# Side-chain requirements of a minibinder interface with a restriction-modification specificity subunit

A protein surface that mixes aromatic and aliphatic side chains with charged and hydrogen-bonding groups poses two problems at once: a partner must cover the nonpolar patches without crowding them, and it must accommodate the polar groups between them. The largely helical site examined here belonged to specificity subunit S of a type I restriction-modification system from Lactobacillaceae. Every structure and binding outcome described below came from computation rather than experiment.

Target sequence: MFPTQFTGASFTWERKKLGILTTRVRSYSFSRSVEVKEETGVKYVHYGDIHTSVANEIGKNNNLPFINETYKESDELKLDDVIVADASEDYKGIADAAVIIDNLPYTIIAGLHTIALRPTSLIKGYFLYYIFKTENFKRFGYKIGTGLKVFGISYNNLAKYKVYYPQEIEEQEKIIGILSNLTNSINLHEDYLQFLHDFKSFLLQKIVFR

Starting minibinder, 77 residues: MSEEERKKAERIRIMREFFAALEREAARNNRLVRELVEGWETMTPEERKEIFAGMRRVFERAERLFIRAIRKMAEVG

This is the structural model for those sequences.
């Protein structure tokens, strides 16, 4: 008998088009010009922030800018929504992605040159986020996005992408958990190293150079 | 065995191997974190750097495992 949590699991991966696995959330043409300094309770995701990794795994401590614009409540991004940059000034940024990883005490709206996707019950958005980081997806994005003058992706073409995924949500969550935990270990290491370096340098200045 | 049954069996095999490999990488990372925490005060900067490099390699291997599993699933059909 097979031990552990896989007993009775299907161990089955399925394949479906992205357009079946997700529904589209409206994106607004909010450019940098709409950003405000006031803490309005409403933030937005600009495609440029996805490219620079300001918007990647969007949690409570995000650095997204505030806006003061009109939008429909039904267009608010929610936990597990995925946002794809649909334009880039070079081909390498085509189809960069972000994901909402927390319930947030404020509103986030999808902004200029983004395609926002809400997962159905078949797939976790965070799992899609890792799919979108693969070279297979980036190559697909490059293939469909190389219009002549401006690299851009249409939703209709994005929706045709075939996603391979575990049928069981628990299996998706296990993959997500391991991958995100490894990412957190790397991020903690960098923050911790930087803190110790700065603190040690400060102490040496106060003690040694007196 | 039908072609569809053969494909299902192959998908299960790929998934088992992938999860087992991914779990081994997670365990390796946990050992590196434990070593770093328990030995921090007595480690040299070079020893700490080696642990951090090990964590980077674990992450890179895990990413390759994920990509390879997806590719193998696509090849089965």
């Amino acid at each position: 008998m097979f031990p552990t949590q896989f007993t009775g699991a299907s161990f089955t991966w399925e394949r479906k088009k992205l357009g079946i696995l997700t529904t589209r959330v409206r994106s607004y043409s909010f450019s940098r010009s709409v950003e405000v300094k006031e803490e309005t309770g409403v933030k937005y995701v600009h495609y440029g922030d996805i490219h620079t990794s300001v918007a990647n795994e969007i949690g409570k401590n995000n650095n997204l800018p505030f806006i003061n614009e009109t939008y429909k409540e039904s267009d608010e991004l929610k936990l597990d929504d995925v946002i794809v940059a649909d334009a880039s000034e070079d081909y390498k940024g085509i189809a960069d992605a972000a994901v909402i990883i927390d319930n947030l005490p404020y509103t986030i709206i999808a902004g200029l040159h983004t395609i926002a996707l809400r997962p159905t019950s078949l797939i976790k958005g965070y799992f899609l986020y890792y799919i979108f980081k693969t070279e297979n997806f980036k190559r697909f994005g490059y293939k469909i996005g190389t219009g002549l003058k401006v690299f851009g992706i249409s939703y209709n073409n994005l929706a045709k992408y075939k996603v391979y995924y575990p049928q069981e949500i628990e299996e998706q969550e296990k993959i997500i958990g391991i991958l995100s935990n490894l990412t957190n270990s790397i991020n903690l290491h960098e923050d911790y190293l930087q803190f110790l370096h700065d603190f040690k340098s400060f102490l040496l200045q106060k003690i040694v150079f007196r | 065995m039908s072609e569809e049954e053969r494909k299902k069996a192959e998908r299960i095999r790929i998934m088992r191997e992938f999860f087992a490999a991914l779990e081994r990488e997670a365990a390796r990372n946990n050992r590196l974190v434990r070593e770093l925490v328990e030995g921090w005060e007595t480690m040299t900067p070079e020893e700490r750097k080696e642990i951090f490099a090990g964590m980077r390699r674990v992450f890179e291997r895990a990413e390759r495992l994920f990509i390879r599993a997806i590719r193998k699933m696509a090849e089965v059909g």

The binder met the target with two helices. In each round, a script mutated the best design so far, and the variant was compared with that design.

## The Trp13 patch and the Thr134 loop of the target

Once M15W+R16V was introduced in round 1, the predicted interaction weakened. Binder Met15 had rested against target Phe11 and Trp13, while Arg16 had only grazed Phe11. The variant could not be placed reliably on the target. An indole may have been too bulky beside those rings, although its effect could not be separated from the loss of the arginine.

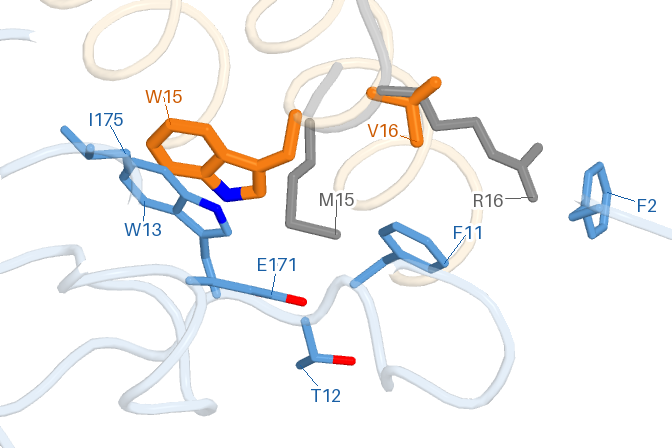
M15W+R16V overlaid on the earlier pose near target Phe11 and Trp13, with old side chains gray, new ones orange and target residues blue. Each close-up shows one of several predicted models, with close polar atoms joined by dashes; the text goes by what most predictions agree on, which may be fewer bonds.

Against the target, I67N made for a far better predicted binder in round 2 and was carried forward. Binder Ile67 had touched only target Thr134. Asparagine kept that contact, reached Glu135 and hydrogen-bonded to its backbone, while binder Ile70 and Met73 gained contacts with target Asn136 and Tyr164, respectively. The small amide probably satisfied a backbone group that a hydrocarbon could not.

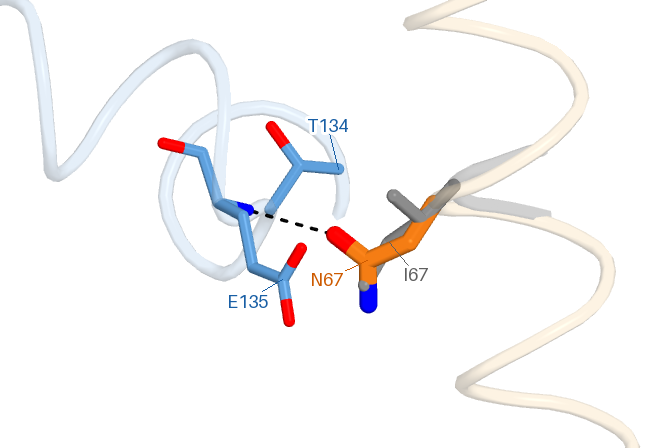
I67N beside target Thr134 and Glu135.

## Flanking positions near target Ser185 and Asn136

With V33Y in place in round 3, predicted binding fell sharply. Binder Val33 had made only glancing contact with target Ser185, and the tyrosine variant gave no dependable complex. A lightly engaged position did not necessarily have room for an aromatic ring, though no contact established the cause.

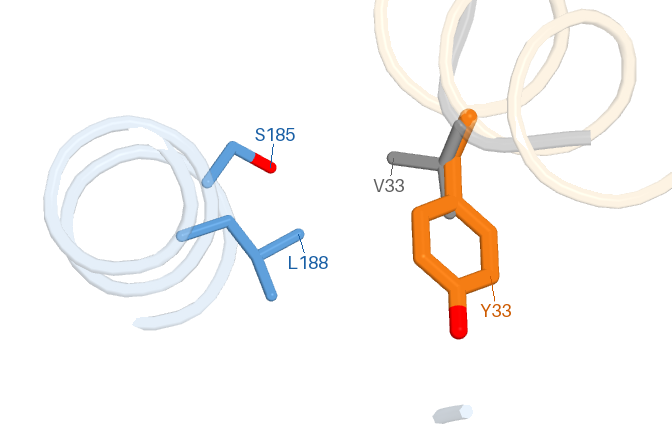
V33Y overlaid on the earlier pose near target Ser185 and Leu188.

Once I70R was introduced in round 4, the modelled interaction weakened greatly. Binder Ile70 had nestled among target Trp13, Ile131 and Asn136. No trustworthy arrangement emerged with arginine, plausibly because a long, charged side chain was costly to bury in this mostly nonpolar setting.

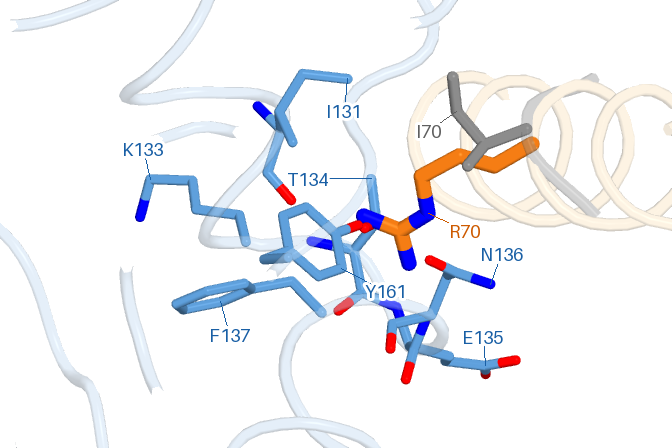
I70R overlaid on the earlier pose near target Ile131, Thr134 and Asn136.

In round 5, A74T made for an essentially unchanged binder in the predictions, and alanine was retained. Binder Ala74 had leaned on target Tyr164, whereas threonine hydrogen-bonded to target Asn136 instead. The polar contact appeared to be worth about as much as the packing it replaced.

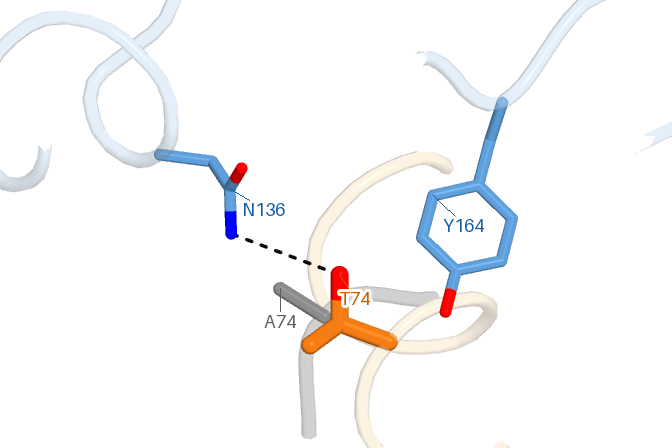
A74T beside target Asn136 and Tyr164.

## The central face around target Ile178 and Leu182

With E23M+V58L in place in round 6, computed binding fell steeply. In the parent model, binder Glu23 had lain against target Phe6 and hydrogen-bonded to its backbone, and binder Val58 had met target Leu182. The variant's placement was uncertain. Methionine lacked the carboxylate for that bond and leucine may have crowded Leu182, so either mutation could have been responsible.

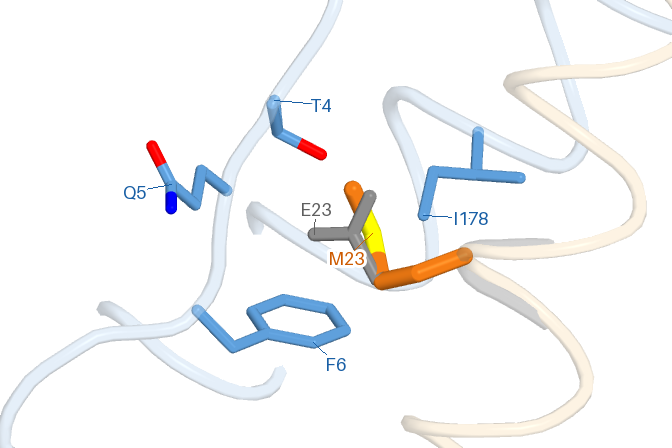
E23M overlaid on the earlier pose near target Thr4, Gln5 and Phe6.

Once L22F+F66L was introduced in round 7, the predicted interaction became much weaker. Binder Leu22 had touched target Ile178, and binder Phe66 had occupied a pocket lined by target Phe127, Tyr130, Ile131, Thr134 and Leu179. The exchange preserved overall composition yet left no credible bound structure, suggesting that shape mattered at one or both positions.

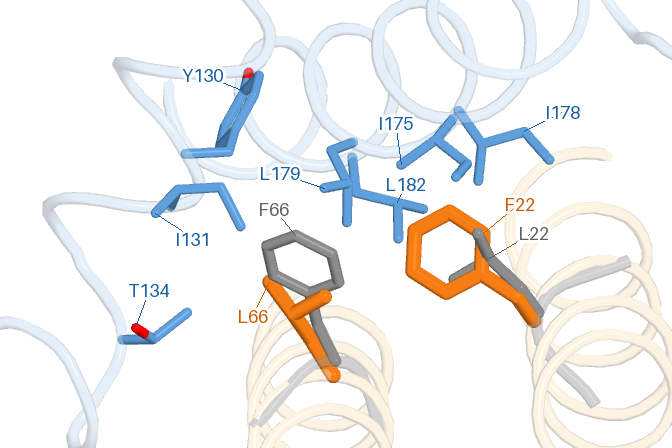
L22F+F66L overlaid on the earlier pose near target Tyr130, Ile131, Ile178 and Leu179.

## Target Ser185 and the adjoining helical turns

Against the target, N29H made for a worse predicted binder in round 8. Binder Asn29 had rested on target Leu182 and hydrogen-bonded to Ser185. Histidine preserved both interactions and, along with binder Ala26 and Asn30, engaged the target's tail from Ile207 to Phe209, but binder Phe52 lost target His189. Contacts with a possibly mobile terminus may have been poor compensation.

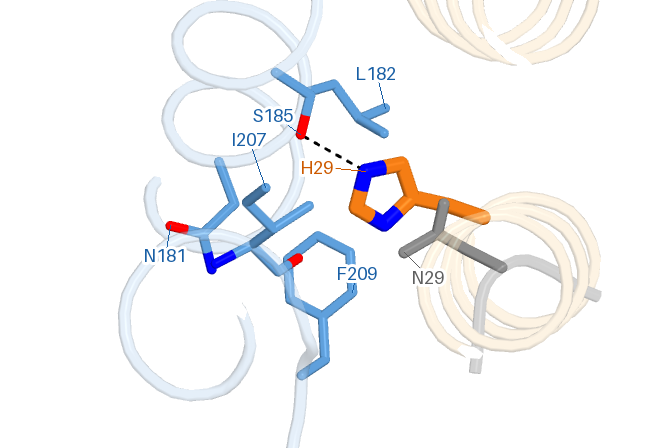
N29H among target Leu182, Ser185, Ile207 and Phe209.

With M55L in place in round 9, predicted binding rose, and the mutation joined I67N in the best design so far. Met55, on the binder's second helix, had merely brushed target Ser185 and Ile186, whereas leucine settled against Ser185. Its branched, less flexible side chain probably filled the space at a lower cost in conformational freedom.

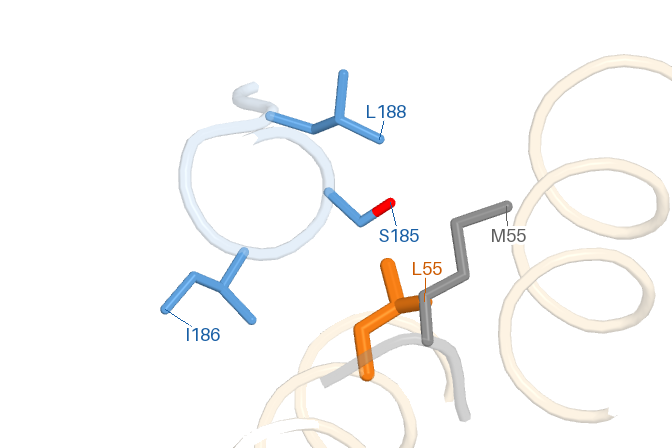
M55L beside target Ser185, Ile186 and Leu188.

Once A26V was introduced in round 10, the computed interaction weakened severely. Like binder Ala26, valine touched target Ile178, and it also reached target Phe2. Elsewhere, binder Phe66 gained target Ile175, while binder Asn67 lost its packing against target Glu135. The β-branched side chain may have disturbed a close approach between helices, but the contacts did not explain so large a loss.

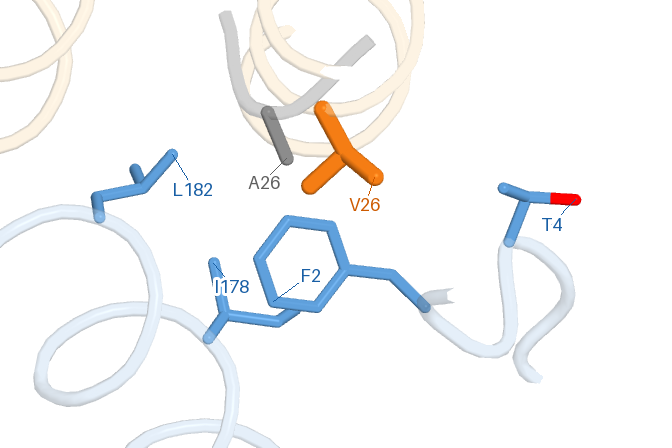
A26V near target Phe2, Ile178 and Leu182.

## Polar contacts at target Glu135 and Ser185

In round 11, N67E made for a worse binder in the model. Glutamate retained the contacts of binder Asn67 with target Thr134 and Glu135 and hydrogen-bonded to Asn136 as well as to the Glu135 backbone. Binder Ile70 lost target Asn136, and binder Phe66 gained target Ile175. Desolvating a carboxylate beside the acidic Glu135 probably cost more than the added bond returned.

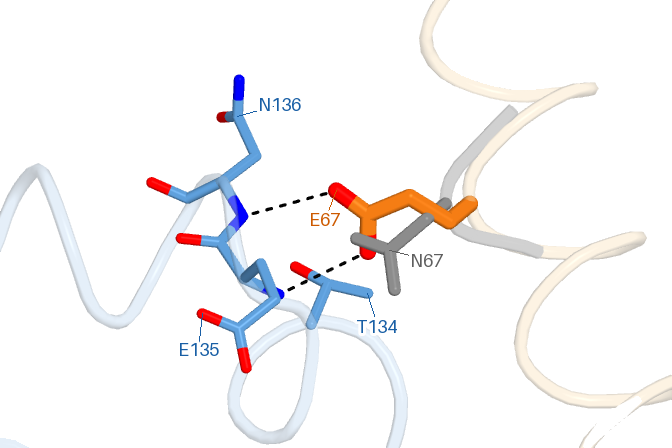
N67E beside target Thr134, Glu135 and Asn136.

With N29Y in place in round 12, predicted binding dropped substantially. Tyrosine kept the asparagine's contact with target Leu182 and its bond to Ser185, and added Phe2, but the binder shifted. Its Glu23 and Asn30 engaged the target's N-terminal segment, while its Ala26 and Phe52 parted from target Ile178 and His189. The ring seemed to fit only at the expense of packing along the target helix.

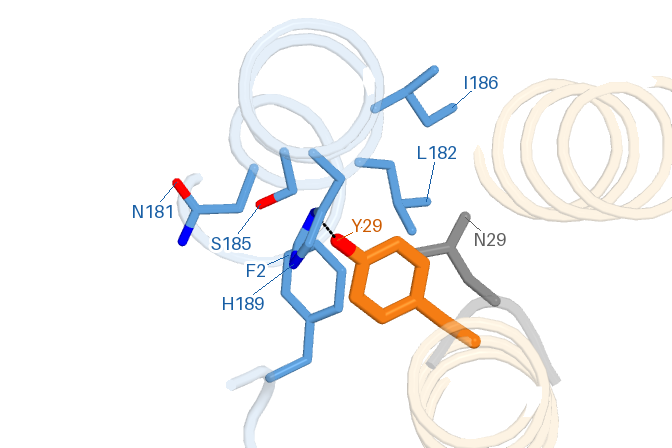
N29Y near target Phe2, Leu182 and Ser185.

Once N29K was introduced in round 13, the modelled interaction weakened drastically. Lysine lay against target Leu182 and Ser185, but its hydrogen bond went to Asn181 in place of Ser185. Binder Val37 gained target Leu203, and binder Ala26 lost target Ile178. All three replacements for Asn29 were larger and each cost a contact elsewhere, which pointed to a limit on size.

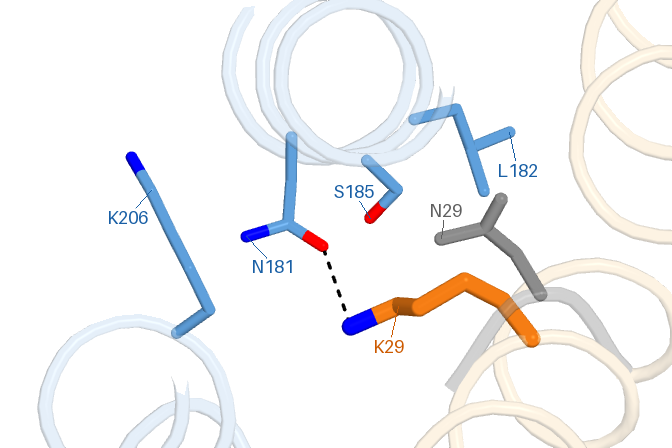
N29K beside target Asn181, Leu182 and Ser185.

## The target helix from Glu171 to Ile186

Against the target, R11M+F19Q made for a far worse predicted binder in round 14. Binder Arg11 had scarcely reached target Trp13, whereas binder Phe19 had bridged target Phe11, Glu171, Lys174 and Ile175. The variant had no well-defined binding mode. Loss of the bridging ring was the likelier cause, although neither mutation was tested alone.

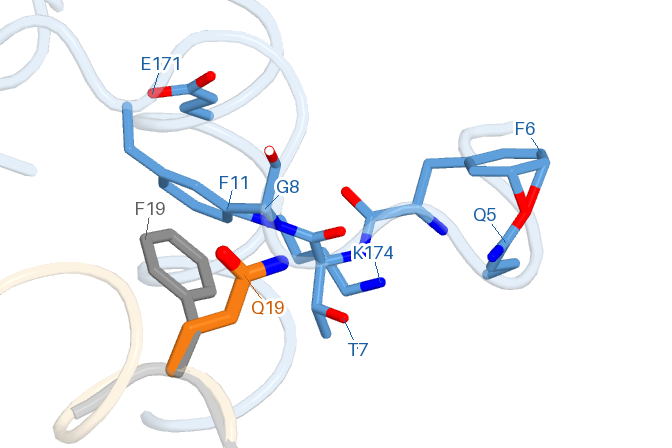
F19Q overlaid on the earlier pose near target Phe11, Glu171 and Lys174.

With R56P in place in round 15, computed binding fell heavily. Both arginine and proline only skimmed target Ile186, so the contacts offered no explanation. Proline lacks a backbone amide hydrogen and probably distorted the binder's second helix near Leu55 and Phe59.

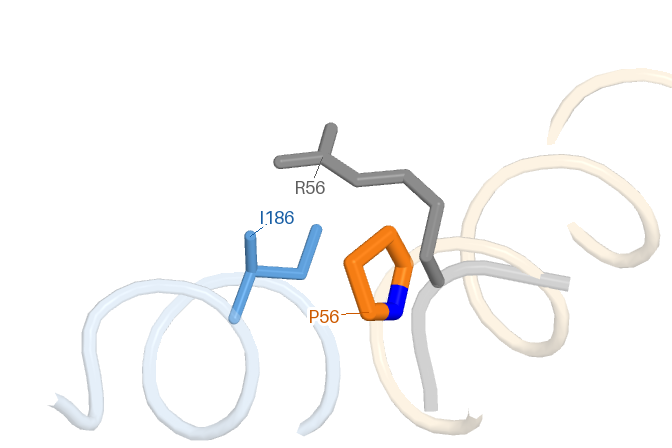
R56P beside target Ile186.

## The binder's first helix against target Phe11 and Ile175

Once M15A+A62G was introduced in round 16, the predicted interaction strengthened, and both mutations were kept. Binder Ala15 still touched target Phe11 and Trp13, as methionine had, and binder position 62 remained in marginal contact with target Leu179 and Leu182. Binder Phe18 gained target Trp13, and binder Phe66 gained target Ile175. Removing bulk may have let these rings seat more closely, but neither mutation could be credited separately.

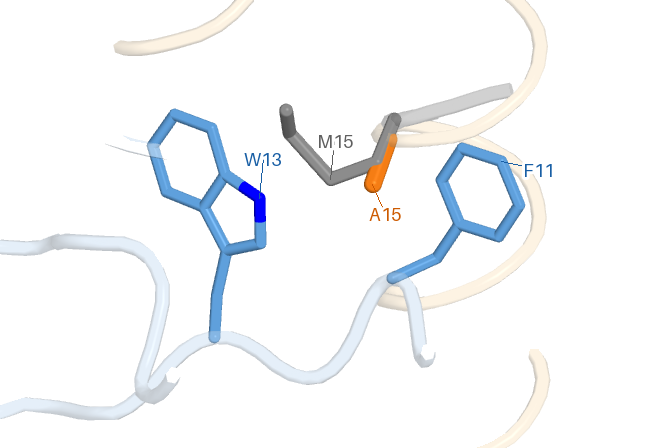
M15A beside target Phe11 and Trp13.

In round 17, L22Y made for a much poorer predicted binder. Binder Leu22 had fitted against target Ile175 and Ile178, and the tyrosine variant could not be positioned with confidence. Together with the paired phenylalanine substitution in round 7, this suggested that the aliphatic surface accommodated a rigid ring poorly here.

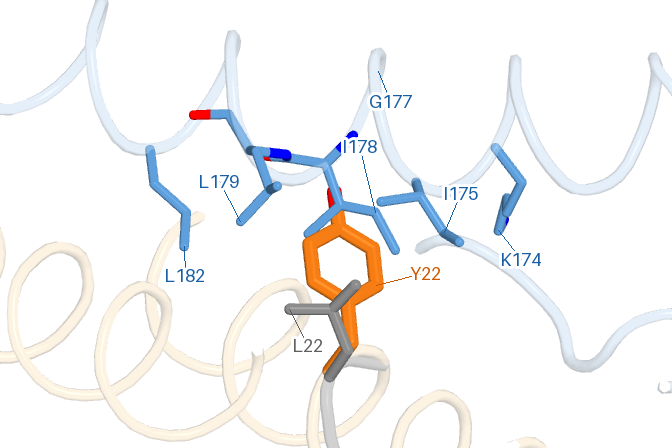
L22Y overlaid on the earlier pose near target Ile175 and Ile178.

With F19Y+E23Q in place in round 18, predicted binding fell sharply. Binder Phe19 had contacted target Phe6, Phe11, Glu171 and Ile175, and binder Glu23 had formed a salt bridge with target Lys174. Despite the conservative changes, no reliable complex resulted. Burial of the new hydroxyl, loss of the charge pair, or both could have accounted for this.

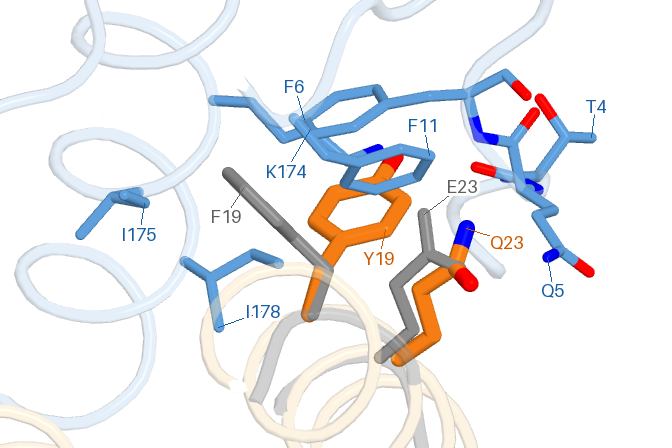
F19Y+E23Q overlaid on the earlier pose near target Phe6, Phe11, Lys174 and Ile175.

## The interface as a whole

The best design overall came from round 16, carried M15A+M55L+A62G+I67N, and was predicted to bind far better than the start.

Its sequence was: MSEEERKKAERIRIAREFFAALEREAARNNRLVRELVEGWETMTPEERKEIFAGLRRVFERGERLFNRAIRKMAEVG

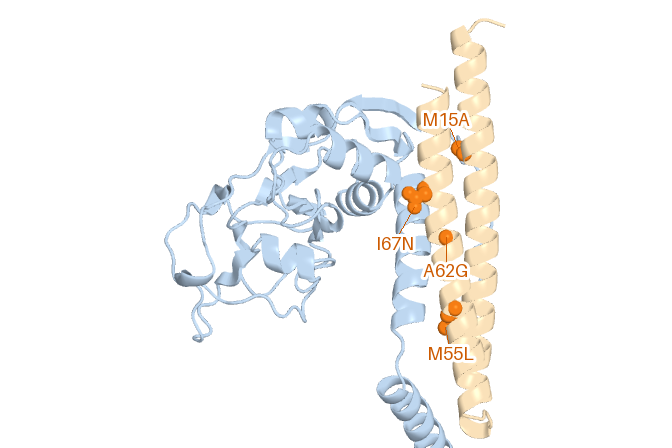
The whole final complex, with the target pale blue, the binder pale orange and side chains that differ from the start shown as orange spheres.

The predictions favored a closely fitted nonpolar core. On the binder's first helix, Phe18, Phe19 and Leu22 covered target Phe11, Trp13, Ile175 and Ile178. On the second, Phe66 filled the pocket around target Ile131, Ile70 met target Trp13, and leucine suited position 55 better than methionine. Binder Trp40 and Phe59 also packed broadly against the target helix but were never varied.

Around this core, the preferred polar residues on the binder were compact, neutral asparagines at 29 and 67, bonded to target Ser185 and the Glu135 backbone. Binder Glu23 paired with target Lys174, although it was only ever replaced alongside another residue. Small side chains were favored at binder position 26 and, as a pair, at 15 and 62. The predictions argued against added bulk at 22, 26, 29 and 33, arginine at 70, glutamate at 67, and proline at 56 within the second helix.